A protein surface that mixes hydrophobic side chains, exposed backbone and charges of both signs poses a problem of matching: a binder has to cover the nonpolar parts while giving partners to the polar groups it takes away from water. The site considered here, on an iron ABC transporter ATP-binding protein from the Pseudomonas syringae group, was such a surface, built mostly from helices and loops. The binder was a nanobody (VHH). All structures and binding effects, however reasonable they appear, were computed rather than measured.

Target sequence: MNAFAQSLGSPVLGCSGLGYSVRGTALLSDIDLSITAGETLAVVGPNGSGKSTLLKLLAGIQKPGSGTVRLGDQALAAMSRRDVARLLAVVEQQAETSDAVTVLDAVELGRTPWLSALEPWSANDDAIVRQALLDVDMLHMQKRAWHTLSGGERQRVHIARALAQRPKILLLDEPTNHLDIQHQLTILGLVKALPVTTVIALHDLNQALDCDRVAVMEKGRLVALGTPVEVLTPERLLSTFGVVAHWLTDPFDGAKILRLRSR

Starting nanobody: QVQLQESGGGLVQPGGSLRLSCAASGFTPGVKFMSWVRQAPGEGREWVSSIMLFNGDIYYADSVKGRFTIARDNVKNTLYLLMDSLKSDDTAVYYCARQRNAKRYLSWGQGTQVTVSS

Predicted structure:
């Protein structure tokens, strides 16, 4: 283990023995996972494998049935929602903004965990919101009405709202869902460029290849964790995803890609 | 062309101080940390210190804790390493680097020589 990795200390976010059930049906069982500072972790798996449930438990949106979640050195269950929101931000699969009038208004909501009667809105909050809009290339649209935005533009605004929280870790639940390929690539490019620790749930296995590690979910269990090439093997892709796969190398730039076919 | 440029190295007596600077230019997507890494003659590269760009968290190697201070000036886009209480085994070329994570380096400066001798 190199000295820098050792100096990072406790994971930014992790879980031990994590389980969750709904009306007696286990949705997640015995999950152990840790995310270190600066890491980009993809969570992949078939529909119904538990990706969204895992993210909700890690974010504290749902309470686990068993096991623990830790945010840094603290058990998540012992923290207030305000304290969690100062450290962790989530972009949910179907995030909504029902009360926002403009893009700027929507992003400003991300400052809520930092505001109080003793700490009202200040110039620092303006600077943070401005930077969040710049990070997703939406500053030029700050005065636009929410209802006039495309799906891709709304997704950028939801990401900016999460960034305005100034979190230590950002969780994204299928942020490219329902977008065409051009917008998917734009969103992933923005997320990849962000200098924040990230966990991202993805359907498309090739989208996960730029992440530092991949967590593979199957039937509510974590069945593999490691670098993309270590865990996305042809054998695992056949057994877990039901697809025939092999790795290719792009002759243009040497990039690894997965060629996927039906059985 | 040169996106990271170190300066401030030199010859100093044991117990002395130096301040290194790294002027950063250009954009590298996916950078999470800026770091100082040193290489003594005949040795591999040794990580010294890092700062996480998004939140400002700071990390030091055990060998330099309490003696070195990393800082970043976001306006000038400059990384600093203030070195105090220098010892002969701090003699090395010091590199500024951009990192994606603790294990992956994206770009390096040219290095600046620090020599600590009586």
């Amino acid at each position: 283990m190199n000295a820098f990795a050792q100096s990072l200390g406790s994971p930014v976010l992790g879980c031990s023995g994590l389980g969750y059930s709904v009306r007696g049906t286990a949705l997640l069982s015995d999950i152990d996972l840790s995310i270190t500072a600066g890491e980009t972790l993809a969570v992949v798996g078939p529909n119904g494998s538990g990706k969204s449930t895992l993210l909700k438990l890690l974010a504290g949106i749902q309470k686990p049935g068993s096991g623990t979640v830790r945010l840094g050195d603290q058990a998540l269950a012992a923290m207030s929602r305000r304290d969690v929101a100062r450290l962790l931000a989530v972009v949910e699969q179907q995030a909504e903004t029902s009360d926002a009038v403009t893009v700027l208004d929507a992003v400003e909501l991300g400052r809520t965990p930092w505001l109080s009667a003793l700490e009202p809105w200040s110039a620092n909050d303006d600077a943070i919101v401005r930077q969040a809009l710049l990070d997703v290339d939406m500053l030029h649209m700050q005065k636009r009405a929410w209802h006039t935005l495309s799906g891709g533009e709304r997704q950028r605004v939801h990401i900016a709202r999460a960034l305005a929280q100034r979190p230590k870790i950002l969780l994204l639940d299928e942020p490219t869902n329902h977008l065409d390929i051009q917008h998917q690539l734009t969103i992933l490019g923005l997320v990849k460029a962000l200098p924040v620790t990230t966990v991202i749930a993805l359907h498309d296995l090739n989208q996960a290849l730029d992440c530092d590690r991949v967590a593979v979910m199957e039937k509510g269990r974590l069945v593999a964790l490691g670098t993309p090439v270590e865990v996305l093997t042809p054998e695992r892709l056949l057994s877990t995803f039901g697809v025939v796969a092999h790795w290719l190398t792009d002759p243009f730039d040497g990039a690894k890609i997965l060629r996927l076919r039906s059985r | 062309q040169v996106q990271l440029q170190e300066s401030g190295g030199g010859l100093v007596q044991p117990g002395g101080s130096l301040r290194l600077s790294c002027a950063a230019s250009g954009f590298t997507p996916g950078v999470k940390f800026m770091s100082w890494v040193r290489q003594a003659p005949g040795e591999g590269r040794e990580w010294v210190s890092s700062i996480m760009l998004f939140n400002g968290d700071i990390y030091y190697a055990d060998s330099v804790k309490g003696r070195f201070t990393i800082a970043r000036d976001n306006v000038k886009n400059t990384l600093y390493l203030l070195m105090d209480s220098l010892k002969s085994d701090d003699t090395a070329v010091y590199y500024c680097a951009r990192q994606r994570n603790a294990k992956r380096y994206l770009s390096w400066g040219q290095g600046t020589q620090v020599t600590v001798s009586s």

Residues are numbered sequentially along each chain, not by an antibody scheme. In the starting model, binder residues F33, W47, S50, Y59, Q99 and A102 gathered around target F4, while binder K32, M52 and F54 met the target loop containing P195 and V196. Salt bridges joined binder D57 to target K168 and binder R100 to target D212. Each step edited the reference, meaning the best design so far, and was compared with it.

## Step 1: M52F

The CDR2 edit M52F sharply decreased predicted affinity and was discarded. M52 had rested against target V196, whereas the variant could not be placed reliably on the target. A flexible methionine may fit a space that cannot take a rigid, wider ring.

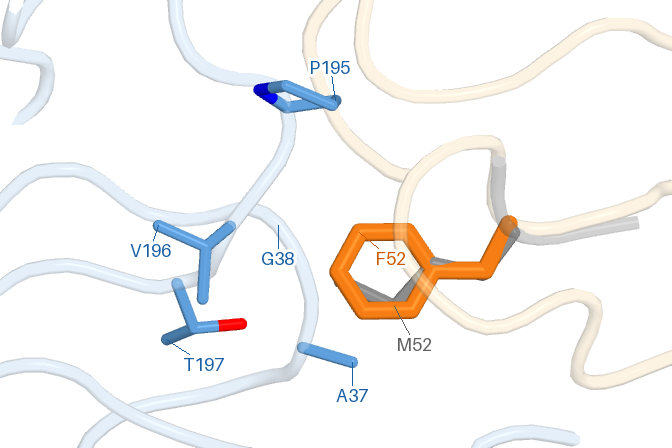
M52F near target P195, V196 and T197, with the old side chain in gray, the new one in orange and target residues in blue. Throughout, dashed lines are the polar contacts of just the one model drawn; some don't hold up in repeat predictions, and the text doesn't count them.

## Step 2: D57Q

D57Q, also in CDR2, was predicted to diminish binding greatly, so aspartate stayed. D57 had formed a salt bridge with target K168. No dependable model of the variant complex emerged, but glutamine is neutral, and loss of the charge pair is a likely cause.

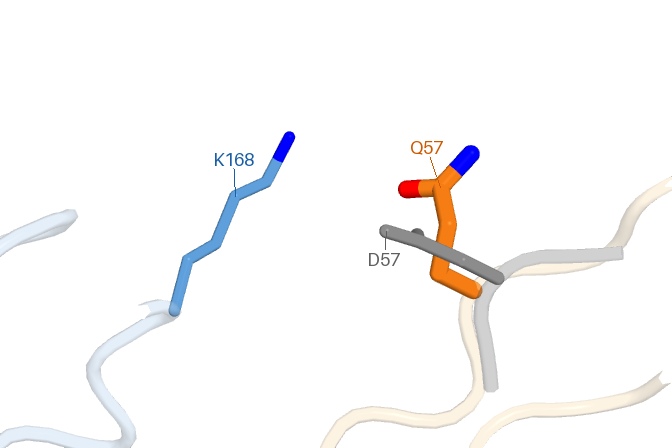
D57Q beside target K168.

## Step 3: K103D

With K103D in CDR3, predicted affinity was essentially unchanged, and the edit was not adopted. The lysine had only grazed target N2, while the aspartate formed a hydrogen bond with it. At the rim of an interface, such a bond may be worth little more than the bonds to water that it replaces.

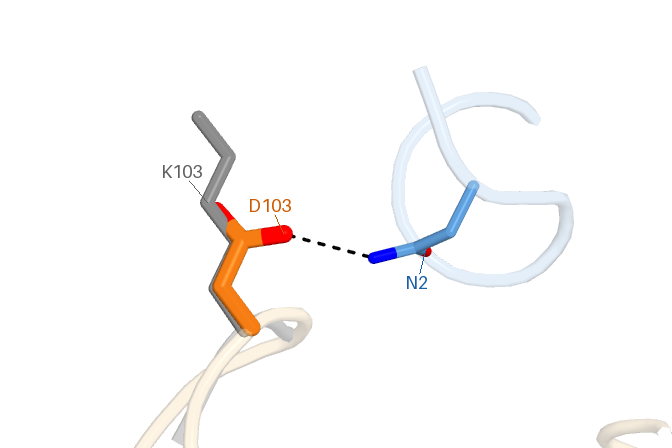
K103D beside target N2.

## Step 4: G30Y

Predicted affinity increased with G30Y in CDR1, and this design became the reference. Glycine had made only marginal contact with target K192 and A193. Tyrosine lay against target K192 and D210 and formed a hydrogen bond with D210, while its backbone bonded to that of K192. The gain plausibly reflected tyrosine's dual character, with a ring suited to the aliphatic part of a lysine and a hydroxyl suited to an aspartate.

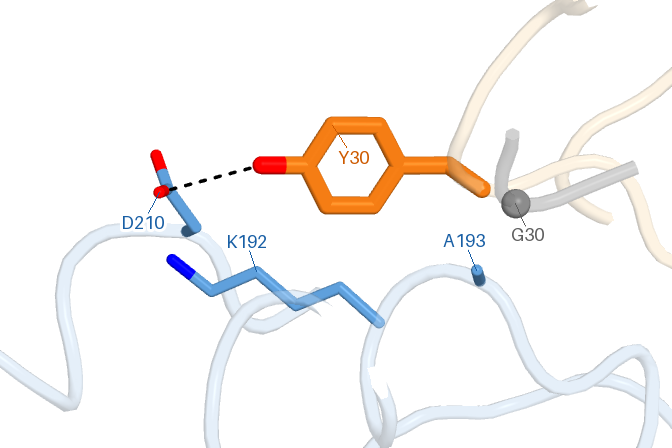
G30Y with target K192, A193 and D210.

## Step 5: K32Q

K32Q in CDR1 brought a large decrease in predicted affinity and was dropped. K32 had run along target G38, P195 and V196 and donated a hydrogen bond to T40. The variant's binding mode was uncertain. Glutamine can also donate hydrogen bonds, so the lysine's reach or charge may have been what was missed.

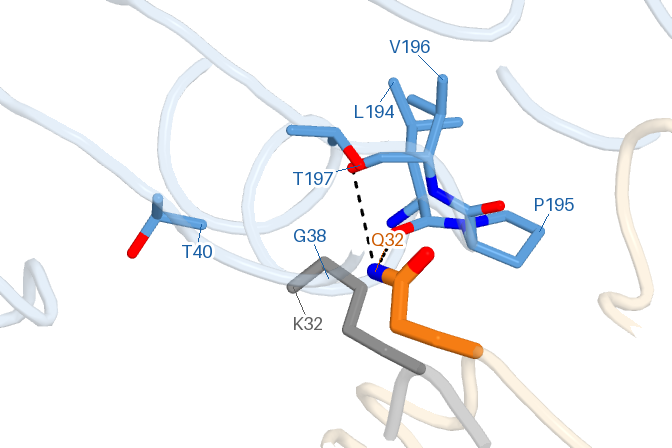
K32Q among target G38, T40, P195 and V196.

## Step 6: Y30T

Y30T was predicted to diminish binding severely, and the reference kept its tyrosine. Threonine merely brushed target K192, with neither the backbone hydrogen bond nor any contact with target D210. Although it also carries a hydroxyl, it was probably too short to span these residues.

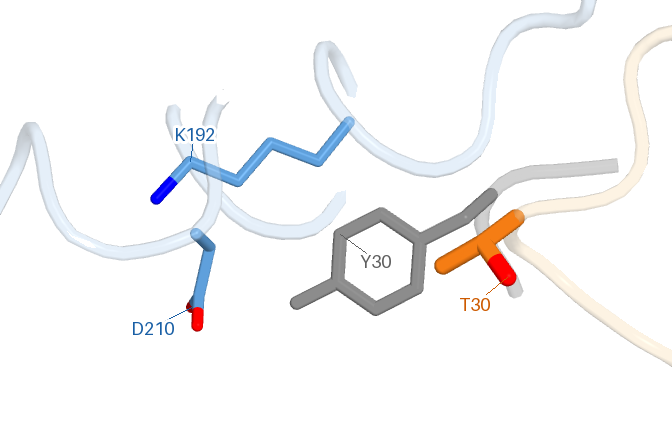
Y30T with target K192 and D210.

## Step 7: Y30L

Predicted affinity decreased steeply with Y30L, which was set aside. Leucine still leaned on target K192, but the backbone hydrogen bond and the interactions with target D210 disappeared. Nonpolar contact with the lysine alone therefore seemed unable to replace what tyrosine supplied.

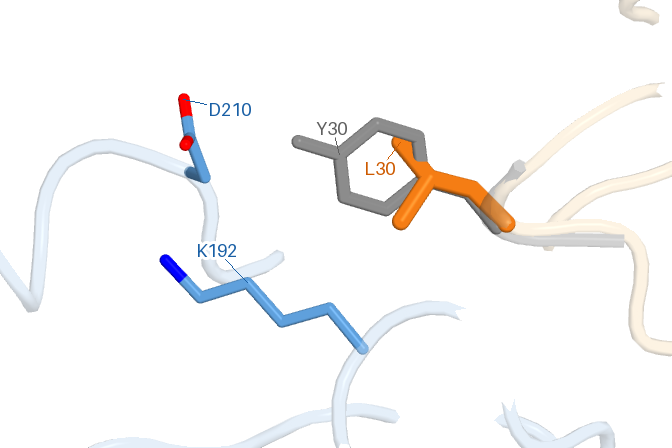
Y30L with target K192 and D210.

## Step 8: F54K

The CDR2 edit F54K greatly decreased predicted affinity and was not kept. F54 had nestled among target L163, R166, P167, P195 and V196, with its backbone hydrogen-bonded to R166 and P195. The variant gave no trustworthy complex. Presumably this largely nonpolar patch suited an aromatic ring and offered a charged amine little compensation for leaving water, especially near an arginine.

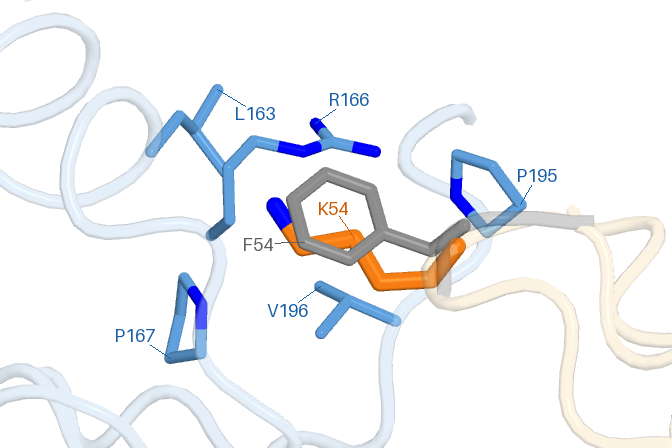
F54K, with the variant laid onto the earlier design's pose, among target L163, R166, P167, P195 and V196.

## Step 9: F33Y

F33Y in CDR1 was predicted to diminish binding strongly, so phenylalanine remained. F33 had sat against target F4, A37 and G38, and the variant's contacts could not be established. Since the edit added only a hydroxyl, the site may have lacked either room or a hydrogen-bonding partner for it.

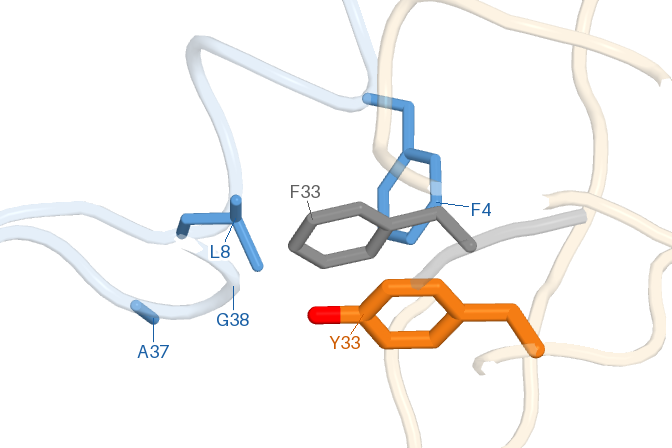
F33Y with target F4, L8, A37 and G38.

## Step 10: N101Y

For N101Y in CDR3, predicted affinity decreased markedly, and the edit was rejected. N101 had formed a hydrogen bond with target D212. The variant had no well-defined placement, but a tyrosine would hold its donor much farther from the backbone, possibly overshooting the aspartate or crowding its neighbours.

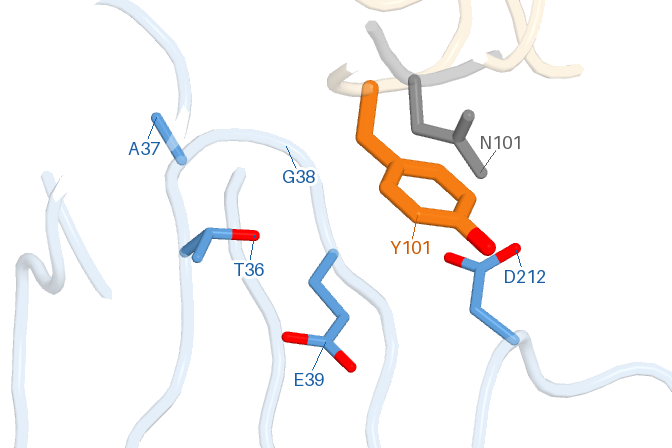
N101Y near target A37, G38, E39 and D212.

## Step 11: R100H

R100H in CDR3 was predicted to diminish binding by a wide margin, leaving the reference as it was. Arginine had formed a salt bridge with target D212 and a hydrogen bond to the backbone of target D210. Histidine instead touched D212 and hydrogen-bonded to it, while binder N101 lost its own bond to that aspartate. Elsewhere, binder K32 gained hydrogen bonds to the backbone of target L194 and V196, and binder Y59 gained contact with target S7. These additions apparently did not offset the exchange of a long cation for a shorter, mostly neutral ring at an acidic loop.

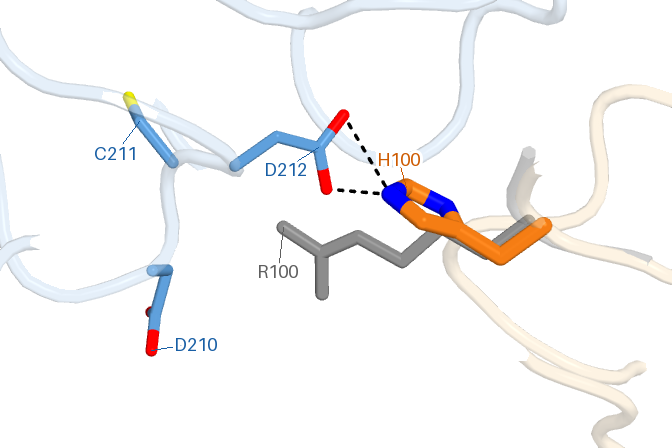
R100H with target D210, C211 and D212.

## Step 12: Y30N

Y30N decreased predicted affinity and was not carried forward. Asparagine kept contact with target K192 but lost the backbone hydrogen bond and the interactions with target D210. The penalty was milder than for threonine or leucine, although the contacts did not explain why asparagine and leucine differed.

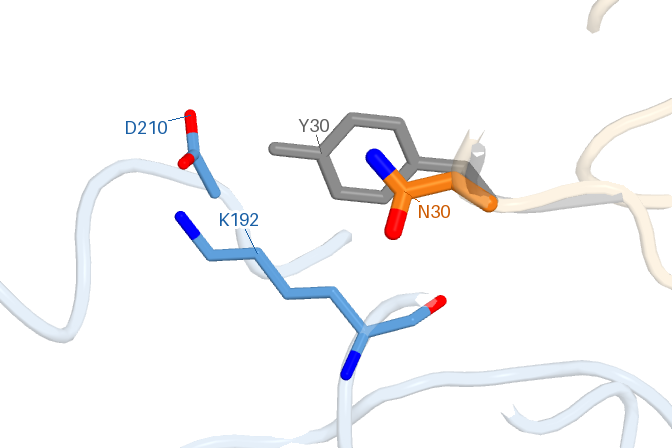
Y30N with target K192 and D210.

## Step 13: K32F

A large decrease in predicted affinity followed K32F, and lysine was retained. The variant could not be modelled on the target with confidence. Phenylalanine offers nonpolar surface for target P195 and V196, but cannot reproduce the lysine's hydrogen bond to target T40. Together with K32Q, this suggested a preference for a long, flexible chain with a charged tip.

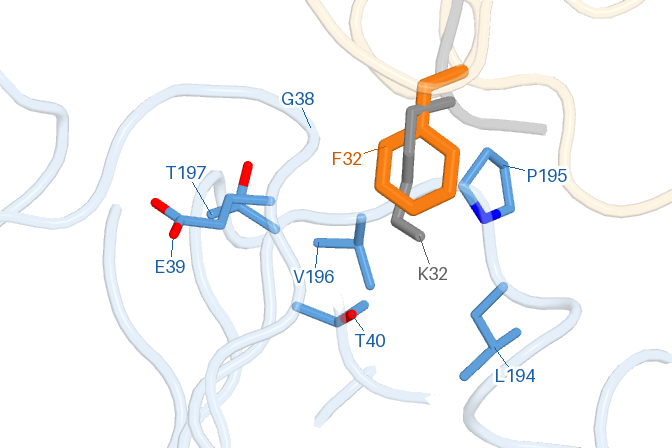
K32F among target G38, T40, P195 and V196.

## Step 14: S50I

S50I in CDR2 was predicted to diminish binding drastically and was discarded. Serine had lain against target F4, and how the variant would sit remained unresolved. With binder F33, W47 and Y59 already around that residue, a larger, branched side chain may have taken up space that F4 needed.

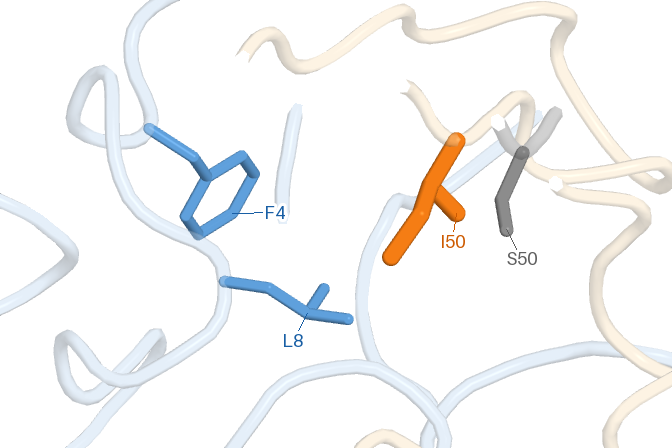
S50I with target F4 and L8.

## Step 15: P29W

P29W in CDR1 was predicted to boost binding and joined G30Y in a new reference. In the preceding reference, proline had only skimmed target K192. Tryptophan spread over target G189, K192 and A193. The small glycine and alanine, a helical turn apart, probably left a flat surface that a broad indole ring could cover.

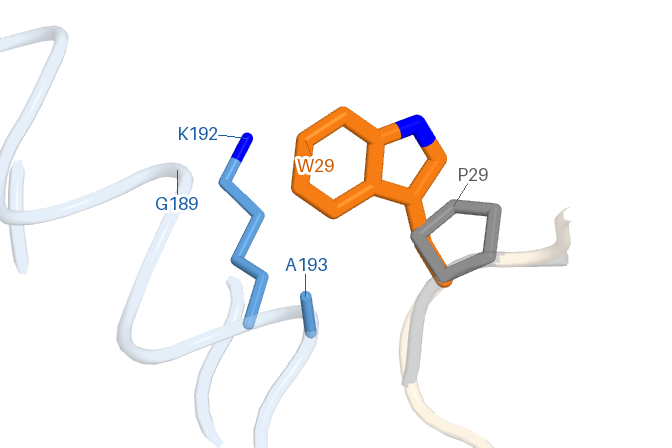
P29W with target G189, K192 and A193.

## The resulting design

The best design overall was G30Y+P29W, whose predicted affinity was greatly increased over that of the starting nanobody. Its interface was modelled with confidence.

Final nanobody: QVQLQESGGGLVQPGGSLRLSCAASGFTWYVKFMSWVRQAPGEGREWVSSIMLFNGDIYYADSVKGRFTIARDNVKNTLYLLMDSLKSDDTAVYYCARQRNAKRYLSWGQGTQVTVSS

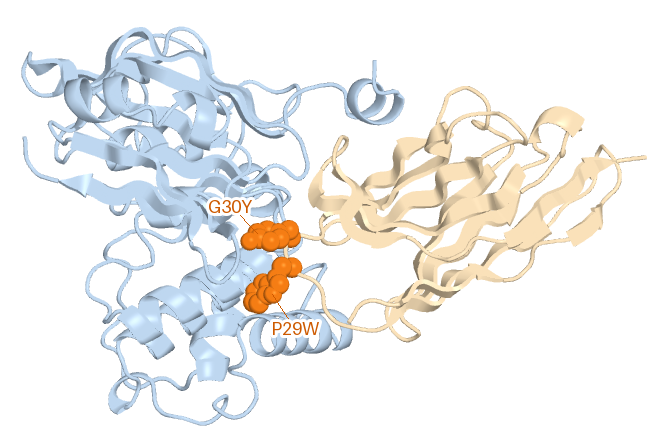
The whole final complex, with the target in pale blue, the binder in pale orange and the side chains changed by G30Y+P29W as orange spheres.

## What the target asked of a binder

The predictions favored large aromatic side chains where CDR1 had only loosely met the target helix: tryptophan at binder position 29 to cover it, and tyrosine at 30 to span target K192 and D210. Glycine, threonine, leucine and asparagine all fared worse at 30.

In the core, they favored keeping the existing shapes. These were binder F33 and a small S50 beside target F4, a flexible M52 against target V196, F54 in the nonpolar patch around target P167 and P195, and a long K32 across target G38, P195 and V196. The hydrogen bond from K32 to target T40 was absent from the final model, so it may not be the reason lysine was preferred. Binder W47, Y59, Q99 and A102 also surrounded F4 but were never varied. Among the polar contacts, the predictions favored an acid at binder position 57 opposite target K168, with arginine at 100 and a compact hydrogen-bond donor at 101 opposite target D212.

On this computed evidence, the edits to avoid were those that removed a salt bridge, put a charge in place of F54, replaced K32, or added bulk at binder positions 33, 50, 52 or 101.